# Shaping a minibinder for nucleoid-associated protein A2103_04825

The target, from unclassified Gammaproteobacteria: MPNMQELMEKAKEMQKQMQVAQQEITSITVIGKSGGGLVEVHMSGAYRVLRTIISDKIISDKGMVEDLVTAAFNHASDQVASRTKDKMMQLAKTLNLPEGTAETSA

The 83-residue starting binder: DDDLFEEFGIDEELAEEIREILEEIEDDDDDVDDYFEKIIKAWGKQNELAHRVFRQGEIEKAQSVWAIFNHLILRSLASVVSN

The site is mostly helical. It includes the target's nonpolar Met14, Met18, Met88 and Leu91, its polar Gln15, Gln22, Asn74, Ser77 and Asp78, and loops around Tyr47 and Thr101. The binder meets it with helices 3 and 4.

Nothing here has been made or tested: structures and binding effects alike are computed. Each mutant is built on the best design so far, called the template, and compared with it.

## 1. G44H/A78S

How does G44H/A78S rate as a modification? Most likely neutral for predicted binding, so the template stays.

In binder helix 3, Gly44 only grazes the target's Met88 and Thr104, whereas histidine rests against Lys85 and Met88. In helix 4, serine turns Ala78's faint contact with target Gln15 into a hydrogen bond. These added contacts bring no evident gain.

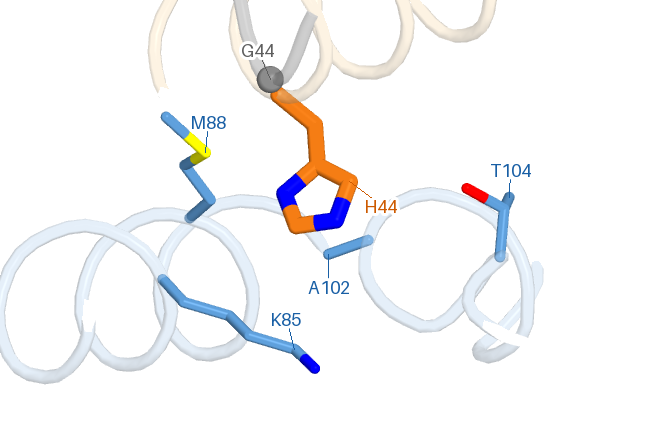
G44H beside target Lys85, Met88 and Thr104, with the old side chain gray, the new one orange and target residues blue. Throughout, dashed lines are the polar contacts of just the one model drawn; the description keeps to bonds found in a majority of the models.

## 2. W43A/R55E

How does W43A/R55E look for binding? Very poor: predicted binding deteriorates sharply.

Both positions are in binder helix 3. Trp43 lies against the target's Met18, Ala21, Ile25, Met88 and Leu91, a surface alanine is too small to cover. Arg55 hydrogen-bonds to target Asn74 and forms a salt bridge with target Asp78, which glutamate would repel. Either change could be responsible, and the mutant cannot be placed reliably.

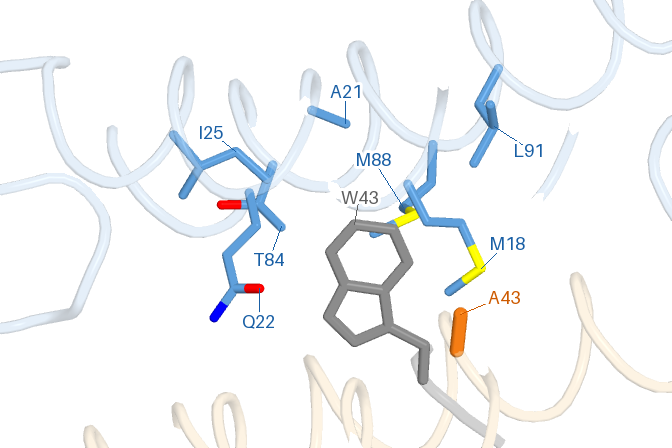
W43A among target Met18, Ala21, Ile25, Met88 and Leu91.

## 3. N47A/A50I

Is N47A/A50I predicted to bind more strongly or more weakly? More weakly.

The binder's Asn47, in helix 3, hydrogen-bonds to the backbone of target Ala81, which an alanine side chain cannot do. One turn along, Ala50 just reaches target Tyr47, and isoleucine may crowd that spot. With no dependable model of the complex, both explanations are tentative.

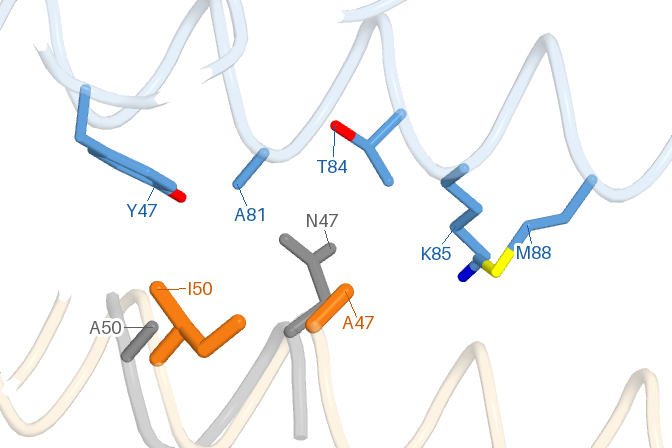
N47A/A50I near target Tyr47, Ala81 and Thr84.

## 4. F36M/K41Y

Would F36M/K41Y hurt binding? No, the prediction is essentially neutral, and the template stands.

In binder helix 3, Phe36 contacts the target's Ala11 and Met14. Methionine keeps Met14 and reaches Lys10 and Leu97, so a flexible nonpolar chain seems an adequate substitute. Tyrosine loosens Lys41's contact with target Thr101, only brushing the loop there.

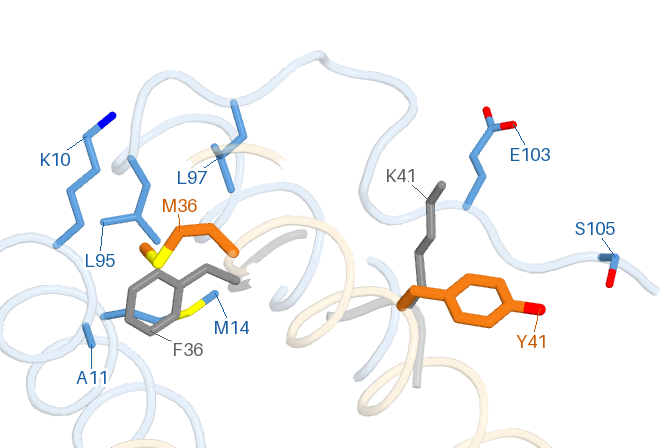
F36M/K41Y with target Lys10, Ala11, Met14, Leu97 and Glu103.

## 5. I40V/N47E

What does I40V/N47E do to binding? It leaves predicted binding about the same and is not kept.

Shortening Ile40, in binder helix 3, gives up the target's Met14 and Leu91 but adds Leu97. Glutamate at 47 trades the bond to target Ala81's backbone for one to Tyr47, while binder Asn70 loses its bond to Gln22. Gains and losses may cancel, and the Ala81 bond appears replaceable.

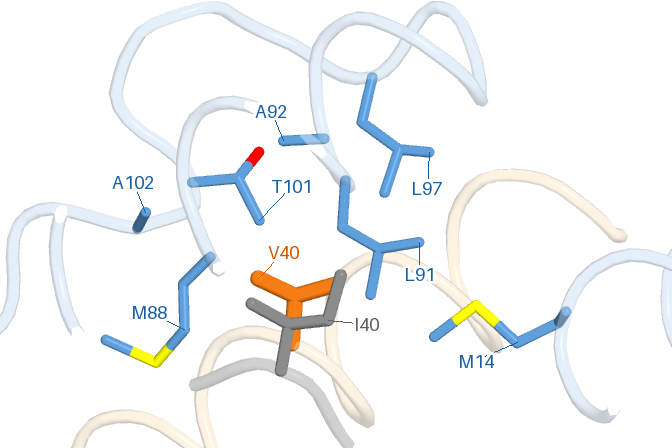
I40V amid target Met14, Leu91, Leu97, Thr101 and Ala102.

## 6. F36K/H51Y

How should F36K/H51Y be rated? Most likely very harmful, with a large predicted loss of binding.

Lysine puts a charge where binder Phe36 meets the target's nonpolar Ala11 and Met14. Further along helix 3, His51 hydrogen-bonds to target Ser77 and Asp78, and the longer tyrosine may not fit that arrangement. No trustworthy complex emerges to tell these possibilities apart.

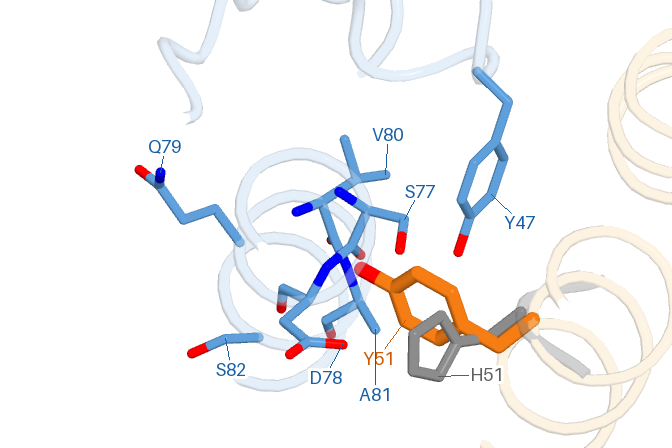
H51Y, overlaid on the template's pose, near target Ser77, Asp78 and Ala81.

## 7. I39V/Q63M

What is the outlook for I39V/Q63M? Poor; predicted binding falls steeply.

Ile39, in binder helix 3, leans on target Met18, and valine has less reach. Gln63, in helix 4, hydrogen-bonds to the backbone of target Tyr47, a job methionine is ill suited to. Such modest changes may remove real anchors, though the mutant's position on the target is uncertain.

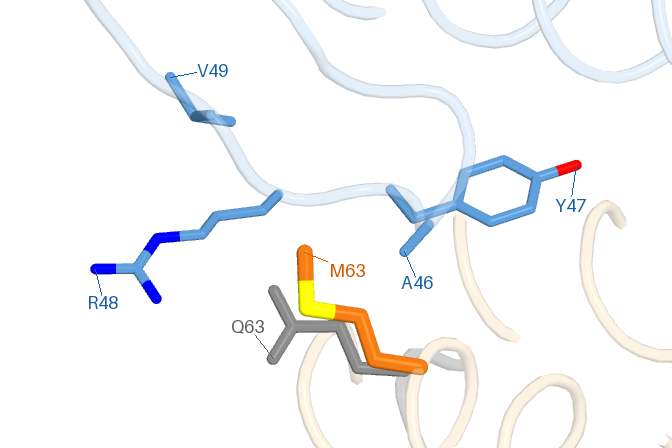
Q63M, overlaid on the template's pose, beside target Ala46, Tyr47 and Arg48.

## 8. G44L/W66H

Stronger or weaker: which word suits G44L/W66H? Stronger, as modelled, and it becomes the template.

Leucine fills the space beside binder Gly44, meeting the target's Lys85, Met88 and Ala102; it should also favor the helix more than glycine does. In helix 4, histidine keeps Trp66's contact with target Ala46 and adds a hydrogen bond to Thr26. Neighbors shift too: binder Phe36 gains Met18, while Ile40 and Trp43 shed some contacts. Either change, or both, may supply the benefit.

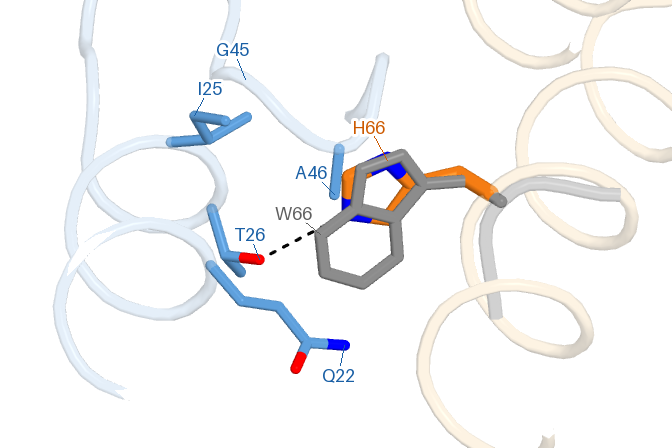
W66H near target Gln22, Thr26 and Ala46.

## 9. L74N/A78D

Before ordering L74N/A78D, should I expect binding to suffer? No, it is predicted to improve, and both changes join the template.

In binder helix 4, Leu74 lies against the target's Gln19 and Gln22, and Ala78 has no lasting contact. Asparagine now hydrogen-bonds to Gln22 and aspartate to Gln15, although binder Asn70 loses a backbone bond to Gln22. Polar partners plausibly suit these glutamines. Serine at 78 also bonded to Gln15 without a gain in mutant 1, so that bond alone may not explain the result.

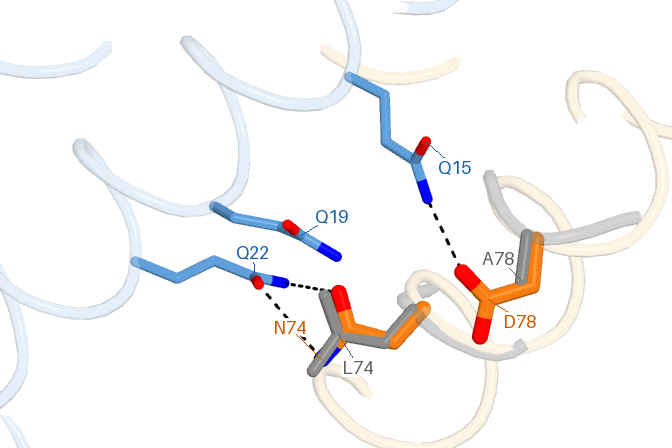
L74N/A78D facing target Gln15, Gln19 and Gln22.

## 10. K41L/E48D

What effect does K41L/E48D have? It severely impairs predicted binding.

From binder helix 3, Lys41 and Glu48 reach the target's loop residues Thr101 and Thr104, respectively. Leucine removes a charge, and aspartate shortens the reach. Tyrosine was tolerated at 41, which casts some suspicion on E48D, but no reliable complex is available to explain so large a drop.

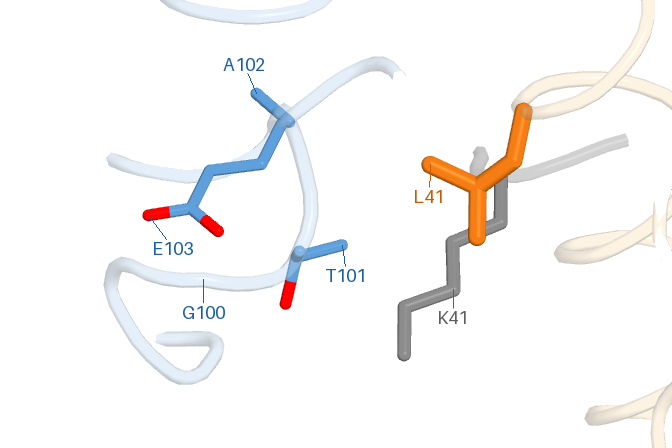
K41L, overlaid on the template's pose, by target Gly100, Thr101 and Ala102.

## 11. F54L/N70H

How does F54L/N70H rate? Harmful to predicted binding, most likely.

Leucine retains the partners of Phe54 in binder helix 3: the target's Met43, Tyr47, Phe73 and Ser77. In helix 4, histidine firms up Asn70's marginal contact with target Gln22 into a hydrogen bond, and binder Asn47 gains one to Tyr47. The contacts do not explain the loss, though leucine may fill this aromatic pocket less well.

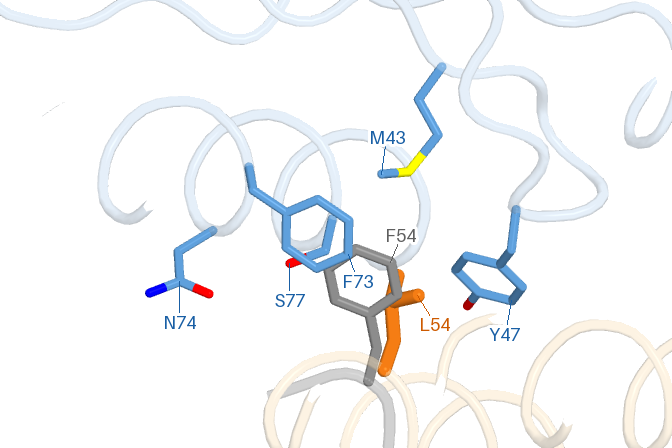
F54L among target Met43, Tyr47, Phe73 and Ser77.

## 12. I40F/W43Y

How does binding look with I40F/W43Y? Poor; it deteriorates in the prediction.

Phenylalanine at binder position 40 keeps isoleucine's partners and adds the target's Met88, Leu95 and Leu97. Tyrosine at 43, however, loses tryptophan's contact with Met18, and binder Phe54 and Ile59 leave target Phe73. A bulkier 40 and a smaller 43 may seat helix 3 differently, outweighing the added contacts.

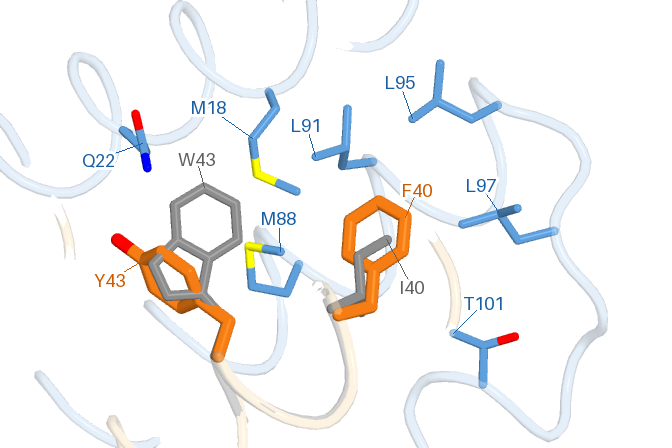
I40F/W43Y with target Met18, Gln22, Met88, Leu91, Leu95 and Leu97.

## 13. L4V/D33K

Does L4V/D33K come out stronger or weaker? Stronger in predicted binding, making it the new template.

Position 4, in binder helix 1, has no sustained target contact either way. In helix 3, Asp33 forms a salt bridge with target Lys10. Lysine puts a like charge there instead, but keeps contact with Leu97 and hydrogen-bonds to the backbone of Asn96. Binder Glu37 also gains a bond to Thr101, and Asn47 reaches Met88. A better hold on the target's loop may outweigh the repulsion, though an indirect contribution from L4V remains possible.

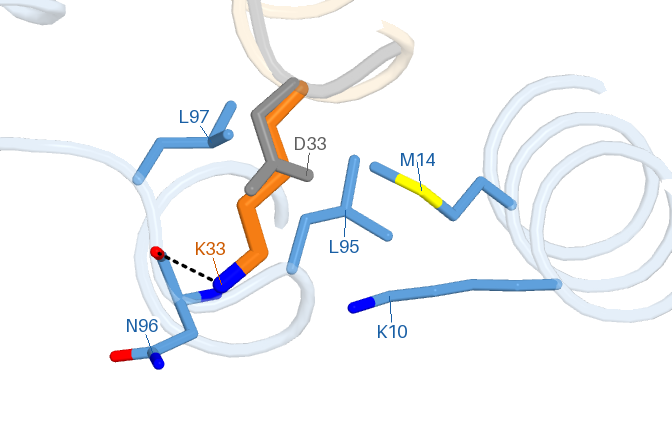
D33K near target Lys10, Asn96 and Leu97.

## 14. W43N/A50I

If I order W43N/A50I, is binding expected to suffer? Yes, badly.

Binder Trp43 spans the target's Met18, Ala21, Gln22, Ile25 and Met88; small, polar asparagine keeps only Met88. Isoleucine at 50 contacts target Tyr47, as alanine already does. The binder's Asn70 and Asn74 both lose their bonds to Gln22. Emptying the tryptophan's site is the likeliest cause, although A50I also appeared in the weaker mutant 3.

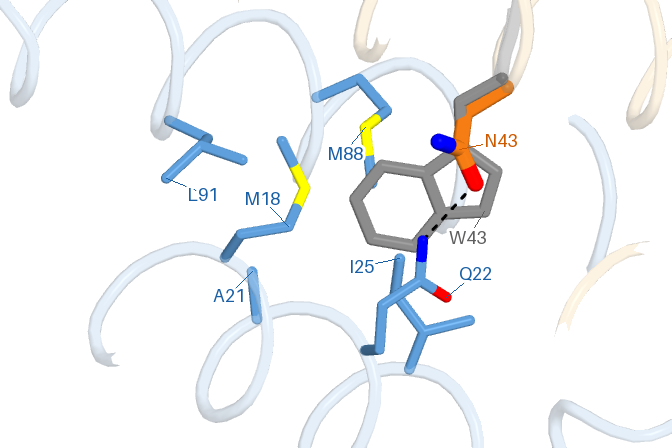
W43N amid target Met18, Ala21, Gln22, Ile25 and Met88.

## 15. N47V/F54M

What happens to binding with N47V/F54M? It is greatly impaired in the model.

Valine at binder position 47 stays near the target's Ala81 and Thr84 but loses asparagine's hydrogen bond and its contact with Met88. Methionine at 54 keeps target Met43 and Tyr47 but lets go of Phe73 and Ser77. Binder Glu37 and Asn70 also lose hydrogen bonds, suggesting that the interface loosens more widely.

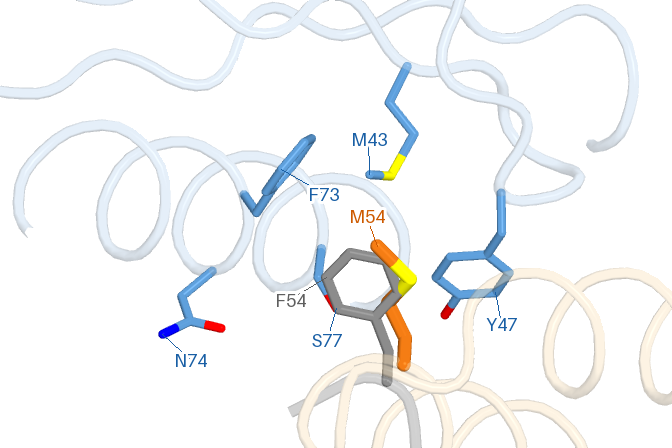
F54M beside target Met43, Tyr47, Phe73 and Ser77.

## 16. N47D/S82E

What rating does N47D/S82E earn? Most likely harmful: predicted binding is weaker.

Aspartate at binder position 47 cannot donate asparagine's hydrogen bond to target Ala81's backbone, and bonds to Tyr47 instead. Glutamate made the same trade harmlessly in mutant 5, so aspartate's shorter reach may matter. Position 82, in helix 4, only skims target Met8 before and after. Elsewhere, binder His51 gains contacts, but Glu37 and Asn74 lose their bonds to target Thr101 and Gln22.

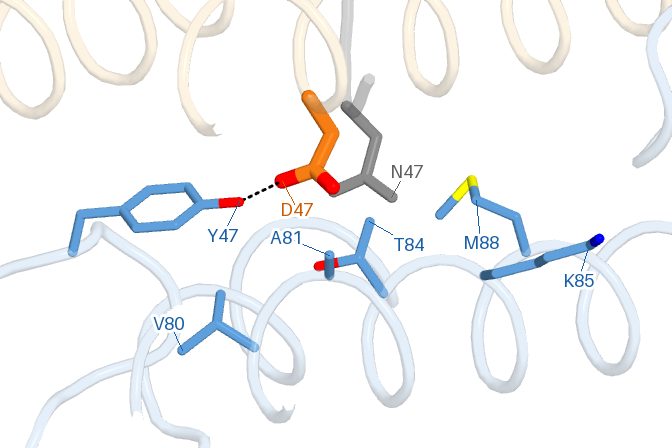
N47D near target Tyr47, Ala81, Thr84 and Met88.

## The final design and what the target favors

The best design is mutant 13, carrying L4V/D33K/G44L/W66H/L74N/A78D. It has a confidently modelled interface and far better predicted binding than the start.

Its sequence: DDDVFEEFGIDEELAEEIREILEEIEDDDDDVKDYFEKIIKAWLKQNELAHRVFRQGEIEKAQSVHAIFNHLINRSLDSVVSN

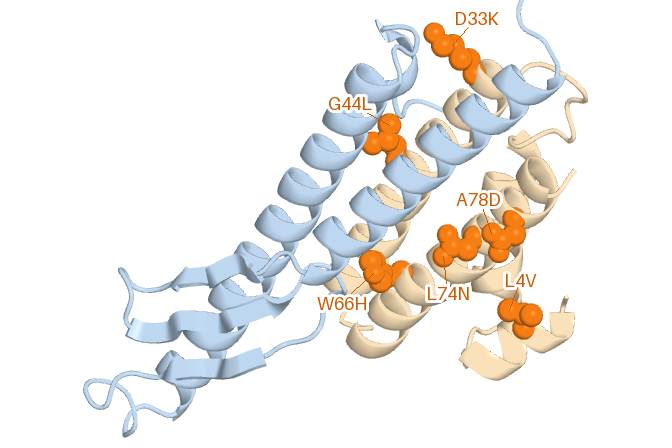
The whole final complex, with the target pale blue, the binder pale orange and side chains that differ from the start as orange spheres.

What does this target want from a binder? Since changes came in pairs, preferences at single positions are inferences. The predictions favor a nonpolar face on helix 3: tryptophan at 43 across the target's Met18, Ile25 and Met88, phenylalanine at 54 against Tyr47 and Phe73, and leucine at 44. Position 36 accepts phenylalanine or methionine, and 40 isoleucine or valine, while Ile39 and the small Ala50 are best retained.

Around that face, they favor well-placed polar groups. The binder's His51 and Arg55 engage target Asp78, Gln63 and Asn47 bond to the target's backbone, and Lys33, Glu37 and Glu48 hold the loop from Asn96 to Thr104. On helix 4, His66, Asn70, Asn74 and Asp78 pair with the target's Thr26, Gln22 and Gln15.

The predictions argue against shrinking Trp43, replacing Phe54, enlarging Ala50, putting a charge at 36, reversing the charge at 55, or using a nonpolar residue at 47 or 63. They also caution against judging by contacts alone: added contacts can accompany weaker modelled binding, and a lost salt bridge can accompany a gain.